# Stepwise changes to a minibinder against a Uma2 family endonuclease

The target was a bacterial Uma2 family endonuclease.

Target sequence: MTQLIRLLDPFVRGHGLGEIFPGPIDILFGEGDYLEPDLVFVSAGDAHLVTDRGVEGPPDLIVEIVSPSTAARDRGLKRDRYRLFGVPEYWVVDPHASSVEVWHFADGADACQAFASEETLQWRPRPDGPALAIDVAELVGGR

Starting binder sequence: VRYYKLYLRLLKRVLERLRRARRRDGDDDDSDDIEERYELLRIVYEIYAYYKRDYERRQRRRQ

Modelled complex:
Amino acid sequence: MTQLIRLLDPFVRGHGLGEIFPGPIDILFGEGDYLEPDLVFVSAGDAHLVTDRGVEGPPDLIVEIVSPSTAARDRGLKRDRYRLFGVPEYWVVDPHASSVEVWHFADGADACQAFASEETLQWRPRPDGPALAIDVAELVGGR
Amino acid sequence: VRYYKLYLRLLKRVLERLRRARRRDGDDDDSDDIEERYELLRIVYEIYAYYKRDYERRQRRRQ
Repeated sequence: MTQLIRLLDPFVRGHGLGEIFPGPIDILFGEGDYLEPDLVFVSAGDAHLVTDRGVEGPPDLIVEIVSPSTAARDRGLKRDRYRLFGVPEYWVVDPHASSVEVWHFADGADACQAFASEETLQWRPRPDGPALAIDVAELVGGR
Repeated sequence: VRYYKLYLRLLKRVLERLRRARRRDGDDDDSDDIEERYELLRIVYEIYAYYKRDYERRQRRRQ
């Protein structure tokens, strides 16, 4: 998790793109239900969602760092909950498989890109804004 | 938005999770997790401190 913050926070802060919140941040979607993802990004345009209680609505990115015991849930039930909640982008970071799966729900329910440790992930928080090139080996290596 | 207050809340929650992990510290499998939690605590504190100083500067300007 801390490596994820080190890679993303300077980029979003330096370009004024929004705010990164690590877990245990609460994501509130009404009726007393909440989730605590490992990391969220809220764009500057969605800053109104951020309150003293946490993030009150779908953040622009959710990242889950999985373990062998949680991997099926993070790719199944949690993925579906985030999609139905309205989250446009979801990452499953798997350090044991040395991979990252990126789901772009705005492009369709099954729109997924998988990245191996040798590959580079391009992250563009705004369609008309700058992109961050992330070395997947750095992301999954915890460095 | 009052980001420093939200980050203070996050800092307290990170610290509590670290305290719980340390109470279970008789298990060698938890040592890397504890080091990760210390690093997270440091990062969250730095962000909190940044926003707290920014808030204090704004209060001085309004006076």

All structures and outcomes here were predicted rather than measured, so real binding may differ.

Variant 1. The substitution Y51->H, in the binder's second helix, outperformed the starting design in silico. The starting design could not be placed reliably on the target, whereas this variant settled with H51 hydrogen bonded to target E19. The shorter histidine may have suited that carboxylate better, although there were no earlier contacts to compare. This variant became the parent sequence, the base for further changes.

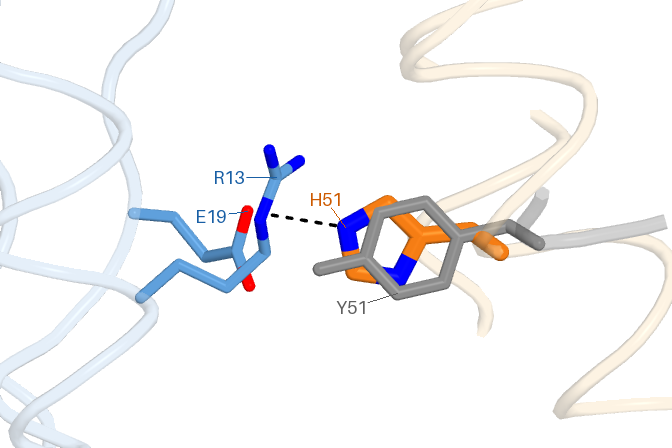
Y51->H near target R13 and E19, with the old side chain in gray, the new one in orange and target residues in blue. In every panel, a dashed line is a polar contact in that particular model; the text follows the consensus of the predictions, so the two can differ.

Variant 2. Y7->Q, in the first helix, scored far below the parent sequence. Binder Y7 had hydrogen bonded to target E19 and the backbone of I20 while resting against F21, and with glutamine no dependable binding arrangement emerged. Glutamine can also form hydrogen bonds, so the missing ingredients were probably the reach and flat packing surface of the aromatic ring.

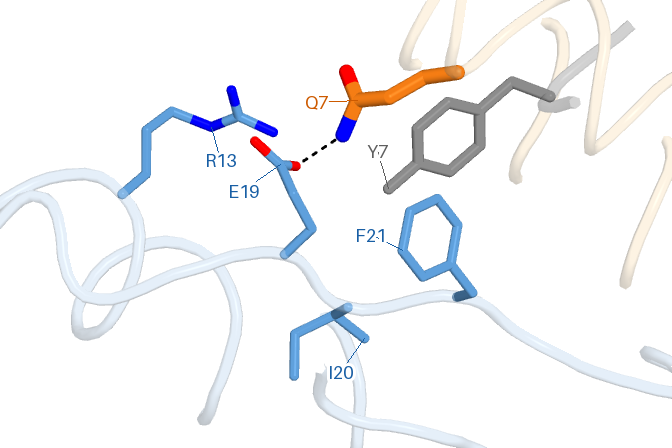
Y7->Q beside target R13, E19, I20 and F21.

Variant 3. L6->D, also in the first helix, was predicted to be severely damaging. The leucine had nestled against target F21, I25 and G54, while the aspartate variant had no convincing fit. Burying a charge in this nonpolar patch would likely cost it its surrounding water with little in return.

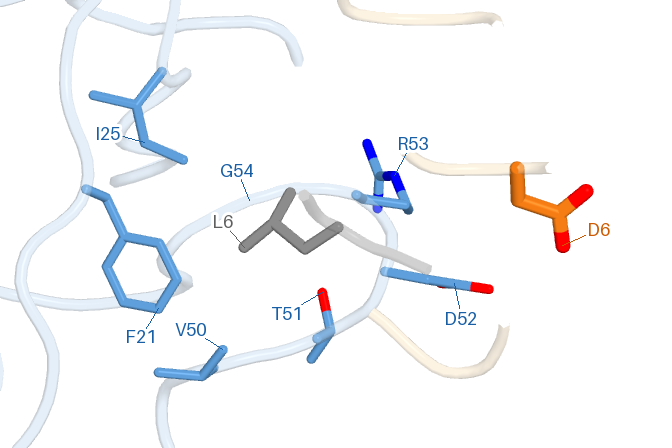
L6->D laid onto the parent sequence's pose, near target F21, I25, V50 and G54.

Variant 4. With Y3->V and R13->M together in the first helix, predicted affinity fell. Binder Y3 had touched target E19, F21 and V50, but valine reached only F21. Methionine stayed against target P24, yet lacked the arginine's hydrogen bond to that residue's backbone and its salt bridges to target D26 and E36. Among other shifts, binder Y7 lost its bond to target E19. The lost charge pairing was a plausible cause, though the substitutions were not separated.

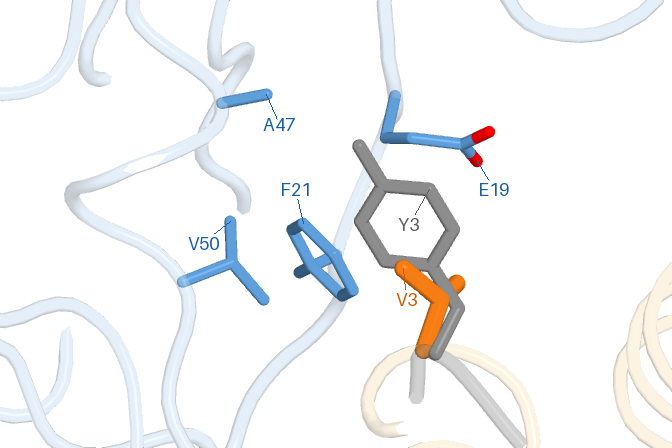
Y3->V with target E19, F21, A47 and V50.

Variant 5. The first-helix pair L6->S and V14->T underperformed badly in silico, leaving the binder's placement uncertain. Binder V14 had only grazed target G23 and P24, whereas L6 had lain against F21, I25 and G54. A small, polar serine would cover that patch poorly, making it the likelier cause, but a contribution from threonine could not be excluded.

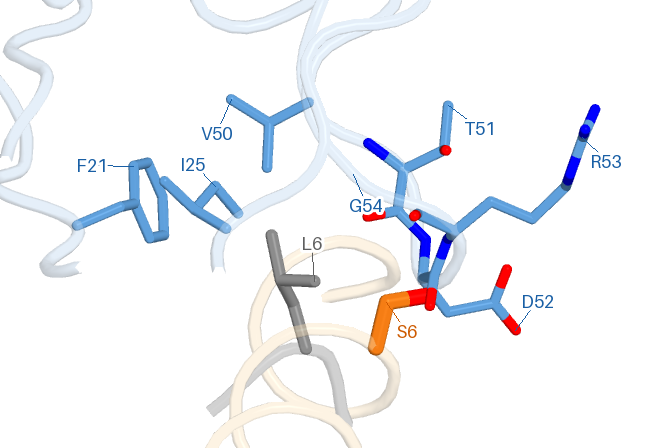
L6->S superimposed on the parent sequence's pose, beside target F21, I25, V50 and G54.

Variant 6. Combining V1->A, at the binder's N-terminus, with L6->Q was expected to give a much weaker binder. Binder V1 had touched target V50, and the new variant could not be docked with confidence. Glutamine is uncharged and close to leucine in size, so the position 6 variants together suggested that polarity itself was unwelcome beside target F21 and I25. The alanine's share remained unknown.

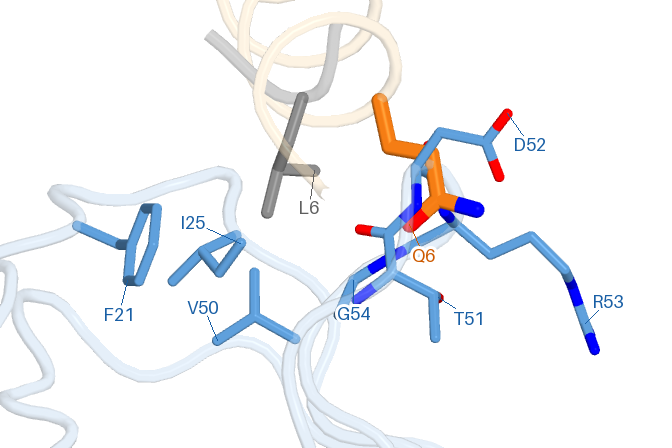
L6->Q overlaid on the parent sequence's pose, with target F21, I25, V50 and G54.

Variant 7. V1->S was predicted to be advantageous. The valine had leaned on target V50, while the serine made no lasting contact, so the contacts did not explain the gain. A small polar residue may simply have been more comfortable at an exposed chain end. S1 joined H51 in the parent sequence.

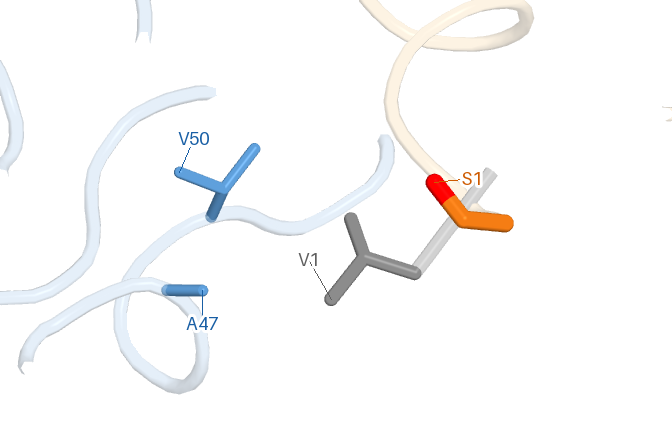
V1->S near target A47 and V50.

Variant 8. Y3->P scored about level with the parent sequence, which stayed as it was. Proline kept the contact with target E19 and gave up the one with V50, while binder I47 came against target D9. The aromatic ring thus seemed dispensable. Proline often fits at the start of a helix, where a backbone NH is not needed for helical hydrogen bonding.

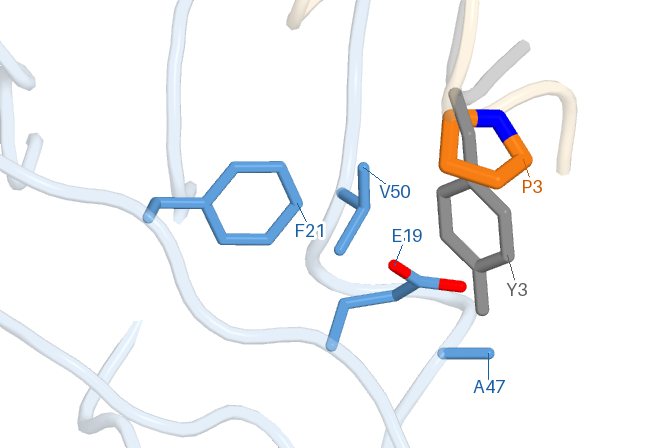
Y3->P alongside target E19, F21, A47 and V50.

Variant 9. When R13->Y in the first helix accompanied E36->D in the second, predicted affinity fell sharply, and no reliable complex was obtained. Binder R13 had engaged target P24 and formed salt bridges with target D26 and E36. The binder's own E36 had hydrogen bonded to the side chain and backbone of target T2. Tyrosine lacks the positive charge and aspartate has less reach than glutamate, so either could have been responsible.

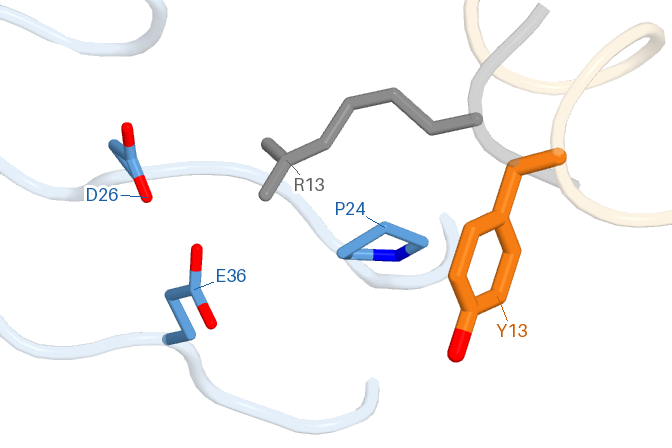
R13->Y facing target P24, D26 and E36.

Variant 10. L6->I was predicted to be tolerated, with no clear gain, and was not kept. Isoleucine preserved the packing against target F21 and I25 and exchanged G54 for V50, while binder L10 picked up target P24. Set against the polar replacements, this suggested that the patch needed hydrophobic bulk more than leucine's exact shape.

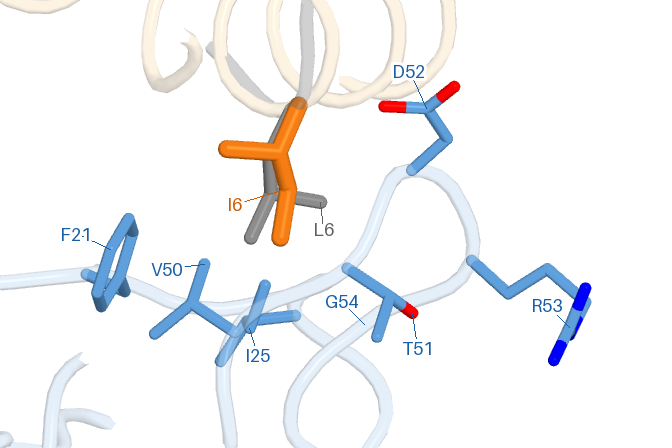
L6->I among target F21, I25, V50 and G54.

Variant 11. L10->I and I47->M, one in each helix, together scored above the parent sequence and were carried forward. Binder I10 retained leucine's contacts with target F21 and I25 and added P22. Where I47 had only brushed target D9 and R13, the longer, flexible methionine reached I5, I20 and P22. Binder R9 gained a hydrogen bond to the backbone of target R53, while those from binder R13 to target P24 and binder H51 to target R13 disappeared. Fuller nonpolar packing probably outweighed the losses, though neither substitution was tested alone.

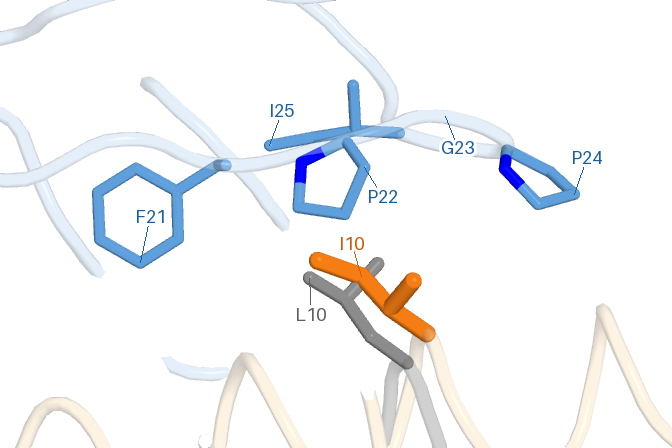
L10->I against target F21, P22, G23, P24 and I25.

Variant 12. Predicted affinity rose with R2->P and Y3->P, and both entered the parent sequence. Binder position 2 had no persistent target contact before or after, and P3 kept only target E19, leaving F21 and V50. However, binder S1 now formed a backbone-to-backbone hydrogen bond with target V50 and rested on T51. The prolines may have stiffened the terminus in a useful shape. Y3->P alone had been neutral, but in an earlier parent sequence, so the credit could not be firmly assigned.

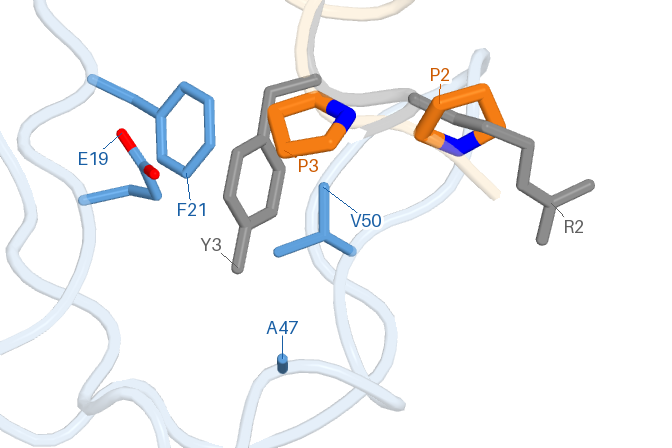
R2->P and Y3->P near target E19, F21, A47 and V50.

Variant 13. M47->W underperformed the parent sequence by a wide margin in silico. Methionine had fitted against target I5 and I20; tryptophan instead lay on F21 and P22 and hydrogen bonded to the I20 backbone. Binder R9 gained a bond to the backbone of target D52, but binder S1 and P3 lost their holds on target V50, T51 and E19. The large, rigid ring may have shifted the whole binder, making local contacts at the expense of distant ones.

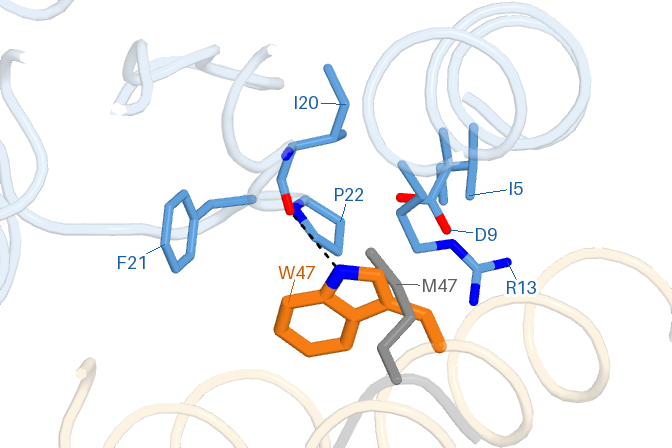
M47->W with target I5, D9, R13, I20, F21 and P22.

Variant 14. K5->L in the first helix and D29->E in the second left predicted affinity about the same, and neither was retained. Leucine lay against target D52 as lysine had, which suggested that the positive charge was not essential there. Binder position 29 stayed out of the interface, and S1 switched its hydrogen bond from the backbone of target V50 to that of D52.

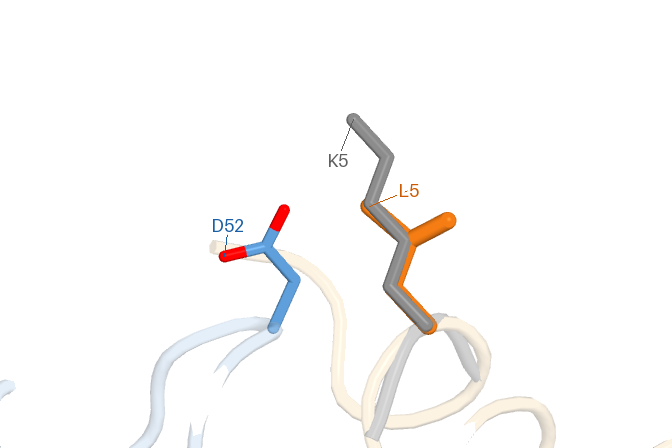
K5->L next to target D52.

Variant 15. A variant carrying V14->I and the loop substitution D25->G was expected to bind about as well as the parent sequence and was not adopted. Isoleucine turned valine's glancing approach into packing with target P24, but binder I10 lost target P22, so the changes may have offset each other. Neither residue at binder position 25 engaged the target consistently.

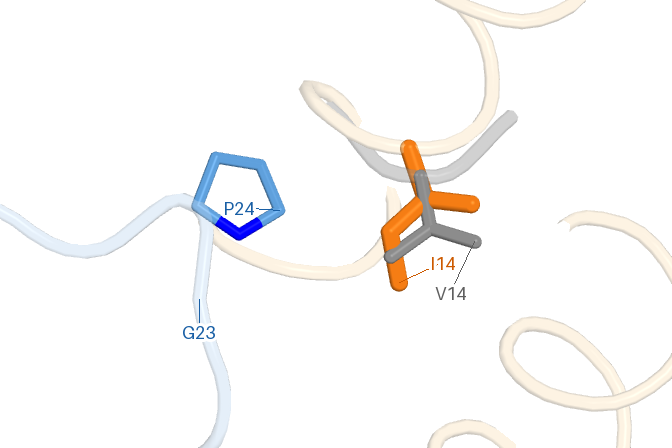
V14->I beside target G23 and P24.

Variant 16. D28->P and R42->E, both in the second helix, performed on a par with the parent sequence in silico and were left behind. Neither position held a stable target contact before or after, which probably explained why even a charge reversal mattered little. Elsewhere, binder M47 gained target P22 and binder E39 slipped off target T2.

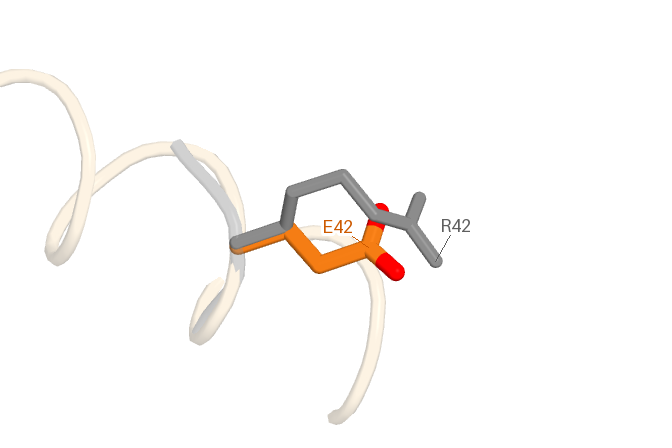
R42->E, with no target residue near enough to be drawn.

Variant 17. On its own, E36->D was predicted to be tolerated, and the parent sequence was unchanged. The binder's glutamate had hydrogen bonded to target T2, whereas aspartate formed a salt bridge with target R143, apparently an even trade. This pointed to R13->Y as the main problem in variant 9, although the parent sequence had changed since then.

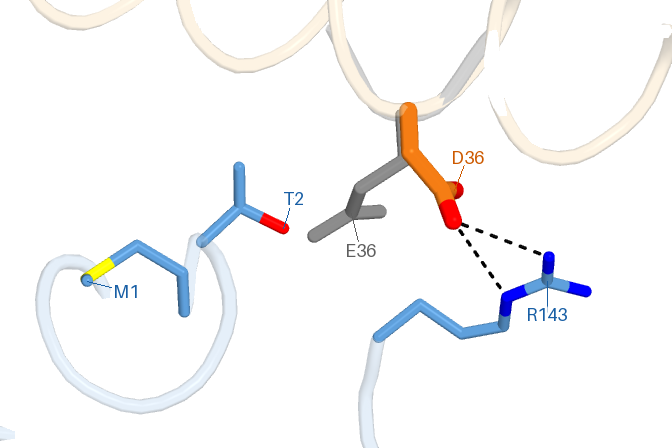
Binder E36->D near target M1, T2 and R143.

Variant 18. L6->V with R13->K scored below the parent sequence. Valine touched only target F21, where leucine had also reached I25, V50 and G54. Lysine kept the packing with target P24 and the salt bridges to target D26 and E36, but lost the hydrogen bond to the P24 backbone. Binder I10 and M47 rearranged their packing, and binder R17 gained a salt bridge to target E36. Each substitution preserved chemical character while shortening the side chain, so reach probably mattered at one or both positions.

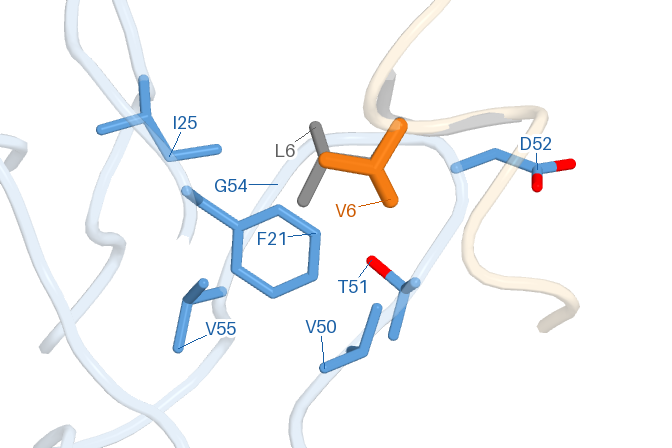
L6->V amid target F21, I25, V50 and G54.

The best design overall was variant 12, which scored far above the starting design in silico. It carried V1->S, R2->P, Y3->P, L10->I, I47->M and Y51->H, and its interface was predicted with confidence.

Final binder sequence: SPPYKLYLRILKRVLERLRRARRRDGDDDDSDDIEERYELLRIVYEMYAYHKRDYERRQRRRQ

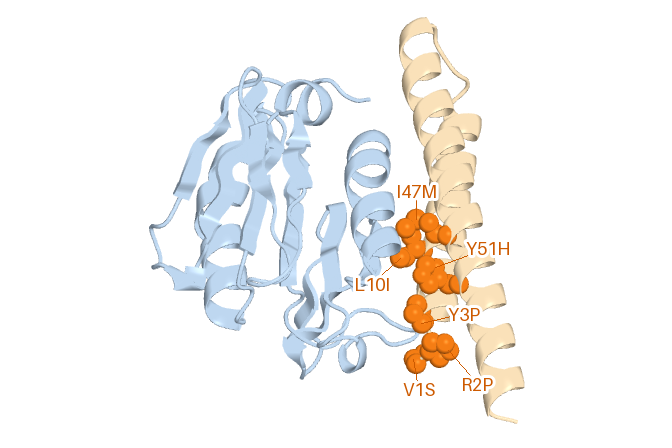
The whole final complex, with the target in pale blue, the binder in pale orange and side chains that differ from the start as orange spheres.

Taken together, the predictions favored a hydrophobic center on the binder's first helix: leucine or isoleucine at position 6 and isoleucine at position 10, covering target F21 and I25. Beside them, binder Y7 supplied both an aromatic surface and hydrogen bonds to target E19 and the I20 backbone. Positive side chains were favored at the edge, where binder R9 paired with target D26 and binder R13 with target D26 and E36.

On the second helix, the predictions favored histidine at position 51, facing target E19, and flexible methionine at position 47, against target I5 and I20, although M47 was only shown to help together with I10. Binder position 36 accepted either acidic residue. Binder E39, L40 and I43 met the target's N-terminal region but were never varied. A serine followed by two prolines suited the binder's N-terminus, near target V50 and T51.

The changes to avoid, by these predictions, were polar or charged residues at binder position 6, glutamine at position 7 and tryptophan at position 47. Shrinking L6 to valine or replacing binder R13 also looked unfavorable, though that evidence came only from paired substitutions.